The target is a STAS/SEC14 domain-containing protein from Erythrobacteraceae.

Target sequence: MQTLAPTFSVVPDLKRNEVFFTASGLWDAQVLADFSRELLARAKPFYSAGIKMRVLGDLTGFVTQTREIAEGIRLVVNESARLGVVRTAIVSDSKLAEMQYKRINDGINLEVFANRAEALAWLRSA

Starting binder sequence: SIDDILFAAFTAVLLAVLKIRKALDQAKAKGGSKEQQKMLKKQLKFAKKMLSTILRAMRKVFAKKDKKKKDEEEEEEEQ

Computed backbone of the complex, before any changes:
């Protein structure tokens, strides 16, 4: 049974030039803002040095978000391309999440996967 | 610090984008005037542009700090 308590984590891997994040629960605007600040802070070693990075987002615990929060997440993903993100893999077993996030297409290389192993394999194939 | 200021600016503008989106959705649902909706759409577009501008500023400022540090190390080695 999924909990609605909002959580996130952001962990960089400086050896692989990857940023891994998780997100769960039902978010409001403040949680999204806190997440975005943490994401930008943890990715700083990459974009301050001009190093390209790959991002994996595990949304398995994420429930359907409001339109404004879903748009906010899409904005953060789109702006991340300006920081040198070359691939984004999203892990979600929700068809609705697939529809909400896969539409990002303007120079953003993003794919949605039902399982983490497939997401990681694709993320690292380039 | 400049880092904290830039992250705070990004956060503040992101929150503004979300507030404007919510206001636009409410105006559409409640039959707000075409003029109100047009104004909110303009504000939303502007706020999104501000977000992009802040991100570009972050990249420039942080890259500049890295270049300065490298230049200082090279000067010390030359002596």
């Amino acid at each position: 049974m999924q909990t609605l308590a909002p959580t996130f984590s952001v962990v960089p891997d400086l050896k692989r030039n990857e940023v891994f994040f998780t997100a769960s629960g039902l978010w409001d605007a403040q949680v999204l803002a806190d997440f975005s600040r943490e994401l930008l802070a943890r990715a700083k070693p990459f974009y301050s040095a001009g190093i390209k990075m790959r991002v994996l987002g595990d949304l398995t615990g994420f429930v359907t978000q409001t339109r404004e929060i879903a748009e906010g997440i899409r904005l953060v993903v789109n702006e991340s391309a300006r920081l040198g993100v070359v691939r984004t893999a999203i892990v979600s077993d929700s068809k609705l999440a697939e529809m909400q996030y896969k539409r990002i297409n303007d120079g953003i290389n993003l794919e949605v996967f039902a399982n983490r192993a497939e997401a990681l394999a694709w993320l690292r194939s380039a | 610090s400049i880092d904290d200021i830039l992250f705070a600016a990004f956060t503040a503008v992101l929150l503004a984008v979300l507030k404007i989106r919510k206001a636009l959705d409410q105006a559409k649902a409640k039959g707000g005037s075409k003029e109100q909706q047009k104004m909110l759409k303009k504000q939303l577009k502007f706020a999104k542009k501000m977000l992009s501008t802040i991100l570009r500023a972050m990249r420039k400022v942080f890259a500049k700090k890295d270049k300065k540090k490298k230049d200082e190390e090279e000067e010390e080695e030359e002596q």

Every structure and binding outcome described here is a computational prediction, not a measurement.

## Variant 1: Arg21→Glu, Ala63→Val

The starting binder is the first baseline. Its Arg21, in helix 1, lies against target Glu68 and forms a salt bridge with Glu71, while its Ala63, in helix 2, grazes target Ser48. With Arg21→Glu and Ala63→Val in place, the binder is predicted to bind worse, and the baseline stands. No reliable pose emerges, but an acid facing these glutamates would plausibly be repelled.

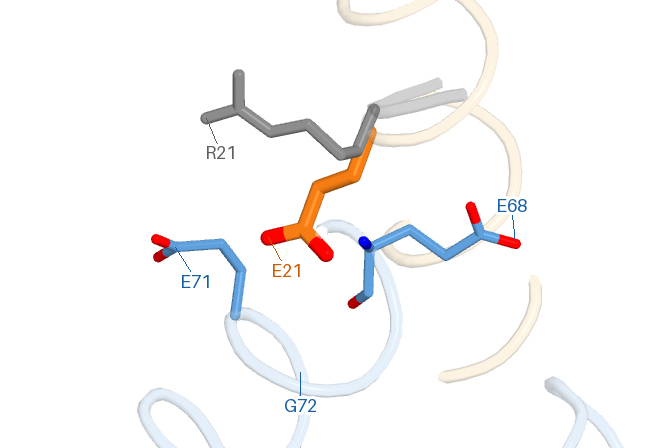
Arg21→Glu beside target Glu68, Glu71 and Gly72, with the old side chain gray, the new one orange and target residues blue. These views use one predicted model apiece and draw its polar contacts as dashes; only those that persist from model to model count as bonds in the text.

## Variant 2: Phe10→Met, Leu15→Glu

In binder helix 1, Phe10 rests on target Leu40, and Leu15 on target Ala29 and Ala33. Predicted binding strength is lower than for the baseline, so neither change is kept. The binder cannot be placed with confidence. Alanines offer a carboxylate no partner, which makes Leu15→Glu suspect, though losing the aromatic ring may also matter.

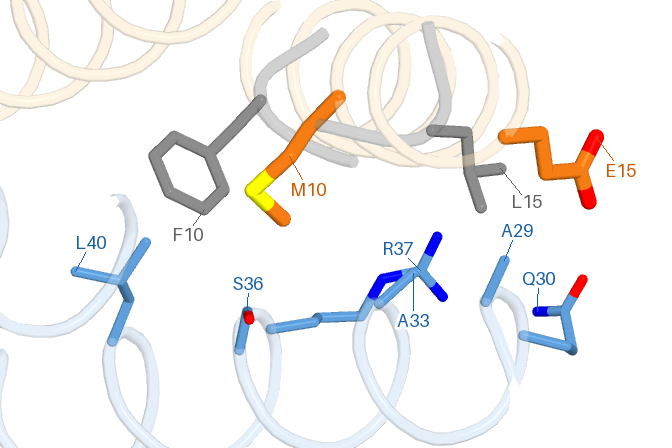
Phe10→Met and Leu15→Glu near target Ala29, Ala33 and Leu40.

## Variant 3: Phe7→Leu, Arg59→Gln

Binder Phe7, in helix 1, covers target Arg37, Leu40 and Ala41. Binder Arg59, in helix 2, hydrogen-bonds to the backbone of target Arg82 and touches Leu83. If the binder takes on these changes, its engagement is expected to be impaired, and they are dropped. Leu7 no longer reaches target Ala41, and Gln59 keeps target Leu83 but loses the hydrogen bond. Both replacements may simply be too short.

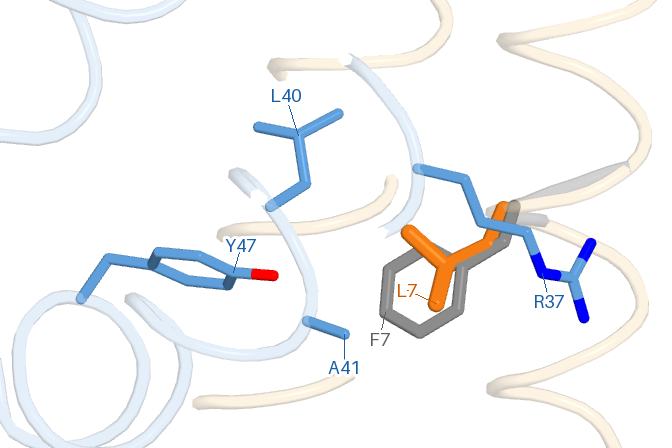
Phe7→Leu beside target Arg37, Leu40 and Ala41.

## Variant 4: Phe7→Arg, Arg59→His

The same binder residues change again, Phe7 over target Arg37 and Leu40, and Arg59 beside target Arg82 and Leu83. Here predicted binding is sharply down, and the baseline holds. Without a dependable pose the cause is uncertain, but arginine at position 7 would put positive charge near target Arg37 and remove a hydrophobic ring.

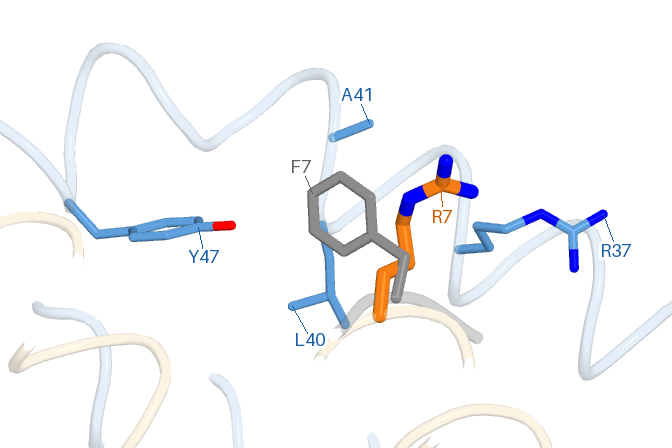
Phe7→Arg, laid onto the baseline's pose, near target Arg37, Leu40 and Ala41.

## Variant 5: Ala29→Gly, Asp66→His

The binder's own Ala29, in helix 1, makes no lasting target contact, and its Asp66, in helix 2, touches target Ser48. The variant shows essentially no change in predicted affinity and is not adopted. His66 reaches target Ala49 as well as Ser48, but binder Arg21 loses its salt bridge and binder Leu55 leaves target Leu83. Gains and losses may cancel.

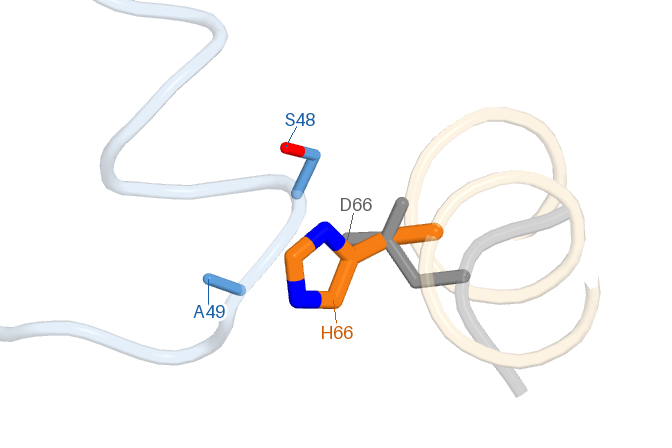
Asp66→His beside target Ser48 and Ala49.

## Variant 6: Phe10→Tyr, Arg59→Met

Binder Phe10 sits on target Leu40, and binder Arg59 meets target Leu83 and the backbone of Arg82. With tyrosine and methionine in place, the binder is predicted to bind far better, and this becomes the baseline. Tyr10 retains target Leu40, while Met59 lies against target Arg82 and Leu83. Binder Leu15 also gains target Gln30, although binder Ser52 loses a hydrogen bond to target Glu79. A flexible, uncharged chain plausibly suits a site made of leucine and arginine, but the effects of the two changes cannot be separated.

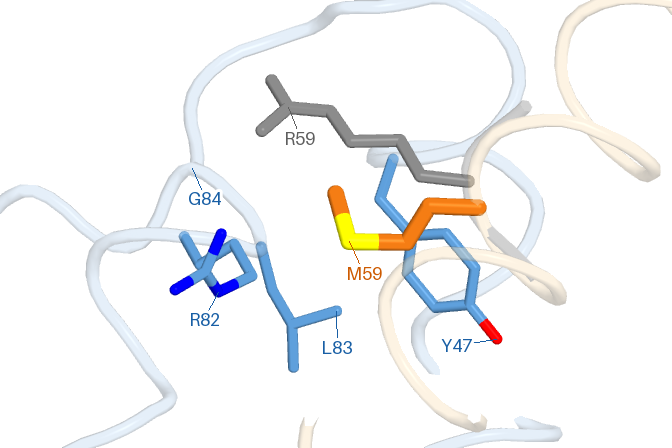
Arg59→Met among target Tyr47, Arg82 and Leu83.

## Variant 7: Leu14→Glu, Arg56→His

Binder Leu14, in helix 1, touches target Ala33, and binder Arg56, in helix 2, lies against the like-charged target Arg82. Computed binding strength is far lower than for the baseline, which stays. Glu14 hydrogen-bonds to target Ser36, and His56 only brushes target Arg82. The new bond probably cannot repay the cost of stripping water from a carboxylate at a hydrophobic site.

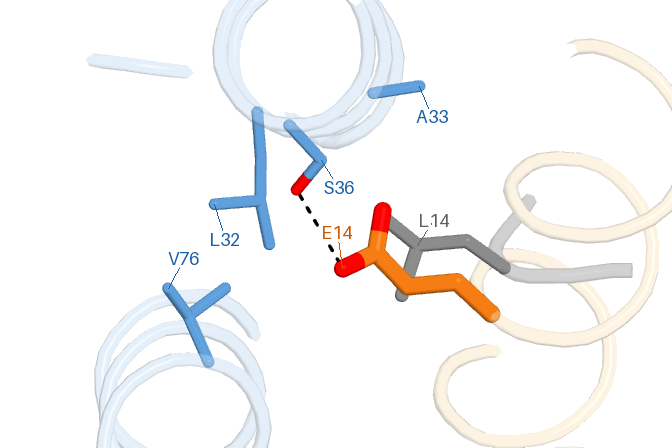
Leu14→Glu among target Leu32, Ala33, Ser36 and Val76.

## Variant 8: Asp25→Gln, Phe62→Gln

Binder Asp25, in helix 1, just reaches target Arg67, whereas binder Phe62, in helix 2, nestles against target Lys44, Tyr47 and Ser48. If the binder takes on both glutamines, its engagement is expected to be severely impaired, so they are discarded. No trustworthy pose is found. The ring had much more contact to lose, making its removal the likelier cause.

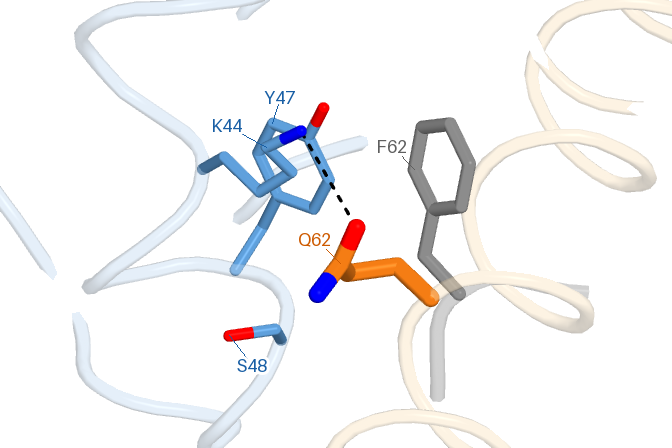
Phe62→Gln beside target Lys44, Tyr47 and Ser48.

## Variant 9: Phe7→Leu, Asp25→Leu

Binder Phe7 spans target Arg37, Leu40 and Ala41, while binder Asp25 skims target Arg67. Predicted binding is steeply down, and the baseline is retained. Leu25 gains contact with target Arg67 and Glu68, but Leu7 loses target Arg37, and binder Asp4 loses its salt bridge to that arginine. Phe7→Leu has now accompanied two losses, suggesting that this surface prefers a broad ring.

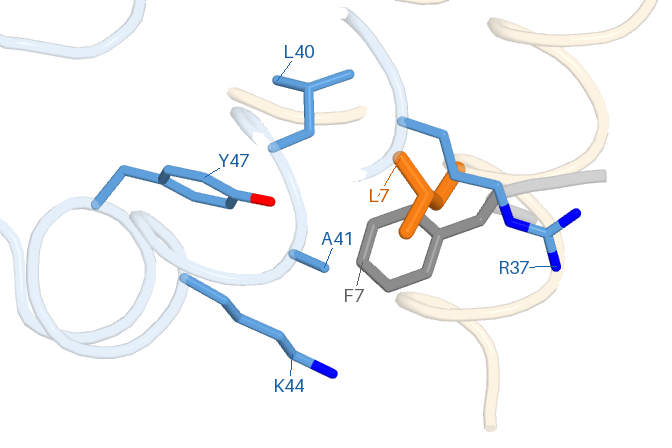
Phe7→Leu near target Arg37, Leu40, Ala41 and Lys44.

## Variant 10: Asp4→His, Leu55→Phe

Binder Asp4, early in helix 1, forms a salt bridge with target Arg37. Binder Leu55, in helix 2, touches target Leu40, Glu79 and Leu83. The variant shows a loss in predicted affinity and is set aside. His4 makes no lasting contact, while Phe55 keeps the leucine's partners. Binder Phe7 slides from target Leu40 and Ala41 to Ala33 and Asp34, and binder Asp3 switches from target Lys44 to Arg37. Either the missing charge or the added bulk could displace helix 1.

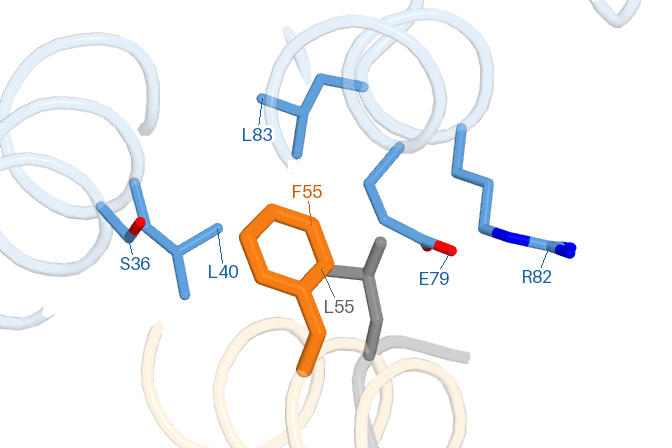
Leu55→Phe among target Leu40, Glu79 and Leu83.

## Variant 11: Leu14→Asp, Met59→Gln

Binder Leu14 contacts target Ala33, and binder Met59 contacts target Arg82 and Leu83. With aspartate and glutamine in place, the binder is predicted to bind far worse, leaving the baseline unchanged. The pose is unresolved, but the result echoes variants 3 and 7: acids at position 14 and glutamine at 59 seem poorly matched to these largely nonpolar sites.

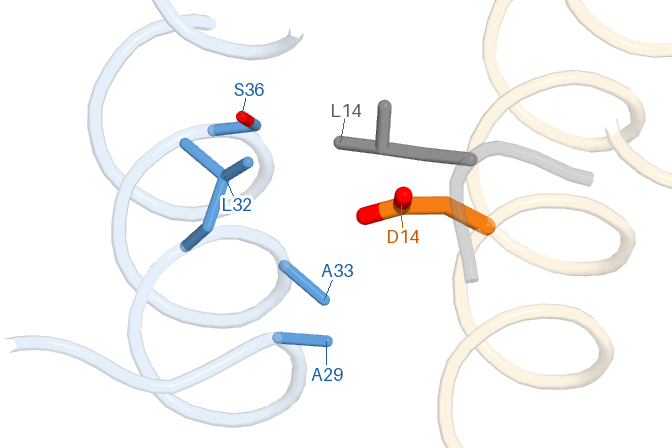
Leu14→Asp near target Ala29, Leu32, Ala33 and Ser36.

## Variant 12: Arg21→Gln, Ser52→Arg, Ala57→Thr, Phe62→Trp

In the present baseline, binder Arg21 sits near the like-charged target Arg67. In binder helix 2, Ser52 grazes target Glu79 and Arg82, Ala57 has no lasting contact, and Phe62 meets target Lys44, Tyr47 and Ser48. Predicted binding strength is higher than for the baseline, and all four changes are carried forward.

Gln21 rests on target Glu68, Arg52 forms a salt bridge with target Glu79 despite the nearby Arg82, and Trp62 adds target Leu40 to the old ring's contacts. Thr57 stays unengaged, and binder Tyr10 gains a hydrogen bond to target Ser36. Relieved repulsion, a new charge pair and a larger ring may each contribute.

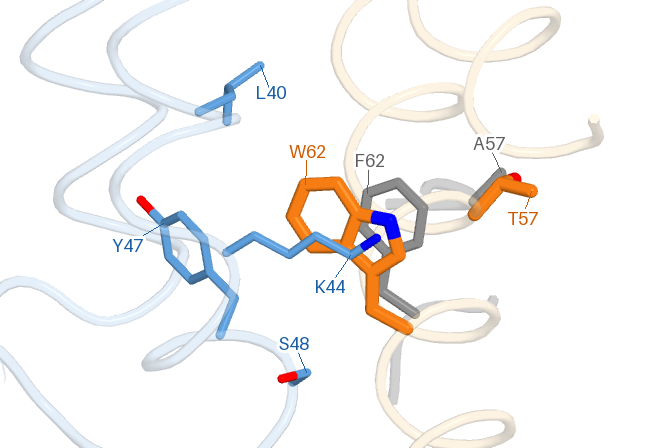
Phe62→Trp and Ala57→Thr, with target Leu40, Lys44, Tyr47 and Ser48.

## Variant 13: Asp25→Asn, Arg56→Asp

Binder Asp25 now forms a salt bridge with target Arg67, while binder Arg56 has no consistent partner. If the binder takes on these changes, its engagement is expected to be impaired, so the baseline stays. Asn25 still touches target Arg67 and hydrogen-bonds to Glu71, Asp56 pairs with target Arg82, and binder Leu55 loses target Leu83. The new salt bridge apparently fails to make up for what is lost.

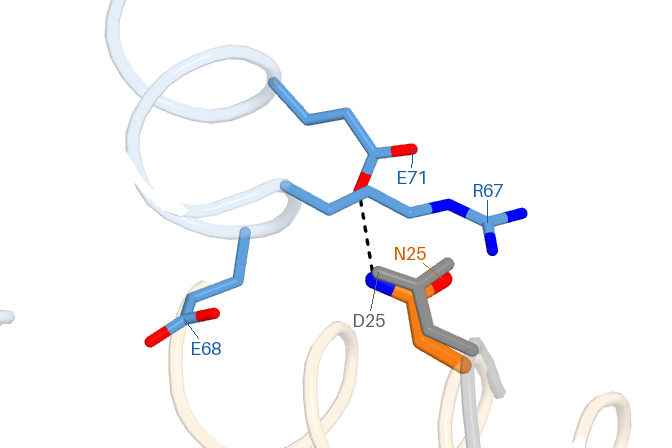
Asp25→Asn beside target Arg67, Glu68 and Glu71.

## Variant 14: Tyr10→Phe, Asp66→Tyr

Binder Tyr10 hydrogen-bonds to target Ser36 and touches Leu40, and binder Asp66 touches target Ser48. Here predicted binding is up, and the variant becomes the baseline. Phe10 keeps both neighbors without the hydroxyl, Tyr66 covers target Ser48 and Ala49, and binder Thr11 gains a hydrogen bond to target Arg37. The hydroxyl at position 10 thus seems dispensable. Tyrosine's broad ring may help at 66, but reaching target Ala49 is not a sufficient explanation, since histidine does so in variant 5 without a gain.

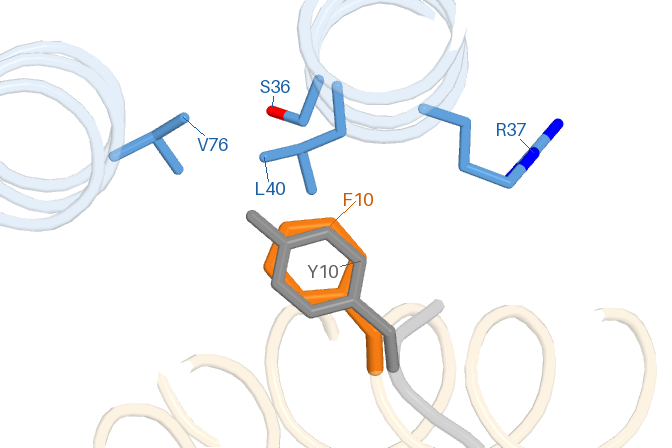
Tyr10→Phe among target Ser36, Arg37, Leu40 and Val76.

## Variant 15: Asp25→Asn, Arg56→Asp

This pair returns on the new baseline, where binder Asp25 pairs with target Arg67 but also lies near the like-charged Glu68, and binder Arg56 grazes target Leu83. The variant shows a large loss in predicted affinity and is rejected. Asn25 hydrogen-bonds to target Glu68, and Asp56 again pairs with target Arg82. Meanwhile binder Thr11, Leu14 and Arg52 lose contacts with target Arg37, Val76 and Glu79, respectively. The charge at position 25 may be valuable, or the acid at 56 may disturb the fit.

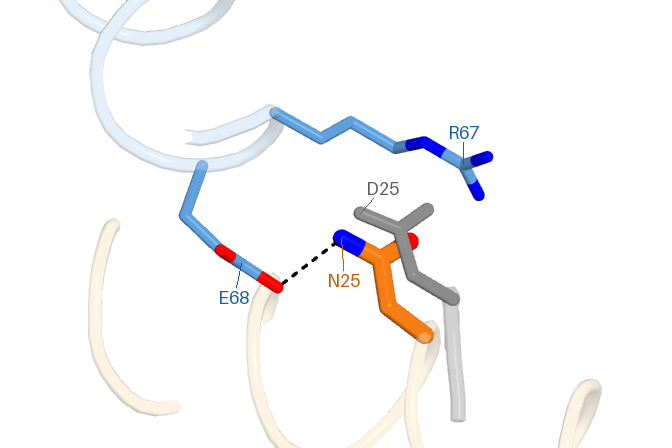
Asp25→Asn beside target Arg67 and Glu68.

## Variant 16: Met58→Leu, Met59→Phe

In binder helix 2, Met58 brushes target Leu40, and Met59 lies against target Tyr47 and Leu83. With leucine and phenylalanine in place, the binder is predicted to bind worse, so both methionines stay. Leu58 has no lasting contact, while Phe59 keeps the old partners and adds target Leu40. The contacts do not explain the loss.

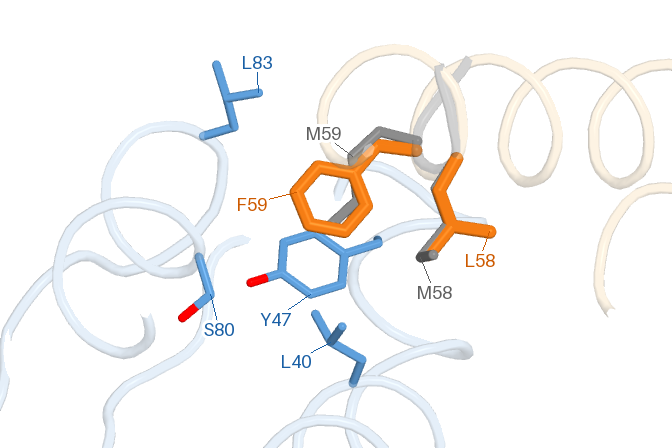
Met59→Phe and Met58→Leu near target Leu40, Tyr47 and Leu83.

## Variant 17: Phe10→Tyr, Thr11→Arg, Lys22→Arg, Arg52→Met

In binder helix 1, Phe10 touches target Ser36 and Leu40, Thr11 hydrogen-bonds to target Arg37, and Lys22 meets target Glu68. Binder Arg52 lies on target Glu79. Computed binding strength is far lower than for the baseline, which is kept. No convincing pose results. Tyr10 is tolerated in earlier baselines, so suspicion falls on the other changes, particularly the arginine placed opposite target Arg37.

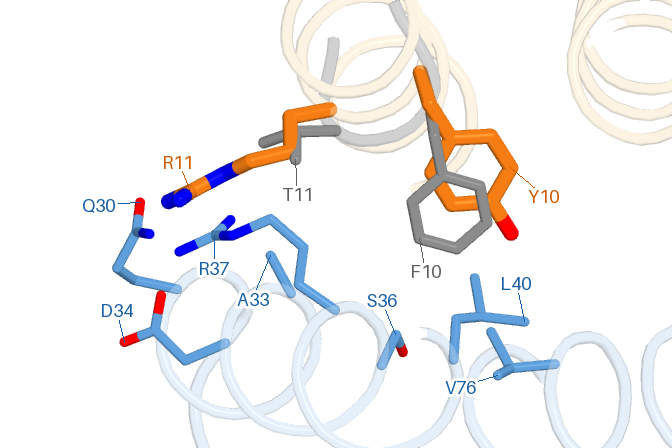
Phe10→Tyr and Thr11→Arg, laid onto the baseline's pose, near target Ala33, Ser36, Arg37 and Leu40.

## Variant 18: Leu18→Phe, Arg52→Gln

Binder Leu18, in helix 1, sits against target Ala29 and Leu32, and binder Arg52 against target Glu79. If the binder takes on these changes, its engagement is expected to be greatly impaired, and neither is kept. Phe18 additionally reaches target Ile69 and Gly72, and Gln52 hydrogen-bonds to target Glu79, but binder Lys22 leaves target Glu68. The ring may crowd its site, or the positive charge at 52 may be missed.

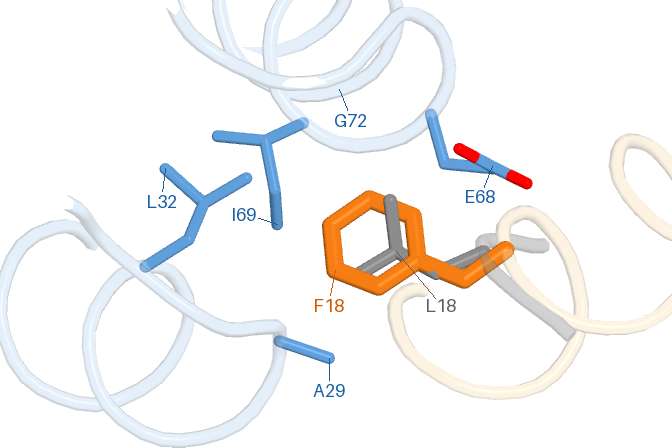
Leu18→Phe among target Ala29, Leu32, Ile69 and Gly72.

## The resulting design

The best design is variant 14, predicted to bind far better than the start, with a confidently modelled interface. It carries Arg21→Gln, Ser52→Arg, Ala57→Thr, Arg59→Met, Phe62→Trp and Asp66→Tyr, while position 10 has returned to phenylalanine.

Final binder sequence: SIDDILFAAFTAVLLAVLKIQKALDQAKAKGGSKEQQKMLKKQLKFAKKMLRTILRTMMKVWAKKYKKKKDEEEEEEEQ

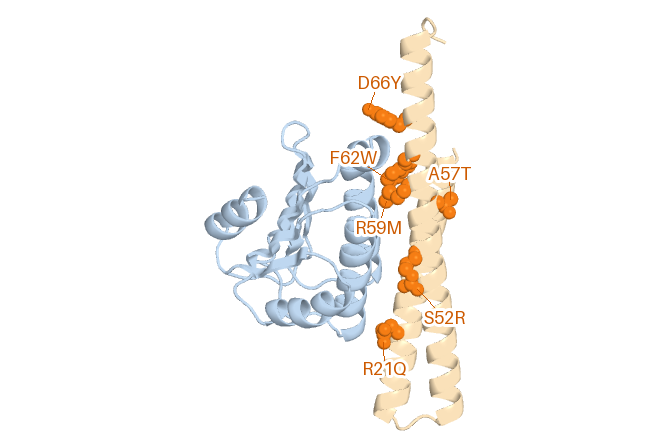
The final complex, with the target pale blue, the binder pale orange and side chains that differ from the start as orange spheres.

Because every variant combines changes, preferences at single positions are inferences. The predictions favor a hydrophobic face on binder helix 1: aromatic rings at 7 and 10 around target Leu40, and leucines at 14, 15 and 18 over target Ala29, Leu32, Ala33 and Val76. On binder helix 2, they favor leucine at 55 against target Leu40, flexible methionine at 59 against target Tyr47 and Leu83, and large aromatics at 62 and 66 along the target's stretch from Lys44 to Ala49.

Around this core, the favored design matches polar partners. Binder Asp3 and Asp25 pair with target Lys44 and Arg67, binder Thr11 hydrogen-bonds to target Arg37, binder Gln21 and Lys22 meet target Glu68, and binder Arg52 faces target Glu79.

The predictions disfavor acids at binder positions 14, 15 and 21, arginine at 7 or 11, removal of the rings at 7 and 62, and trading the acid at 25 for one at 56. Extra bulk is no general remedy either, since phenylalanine at 18, 55 or 59 appears only in variants predicted to bind more weakly.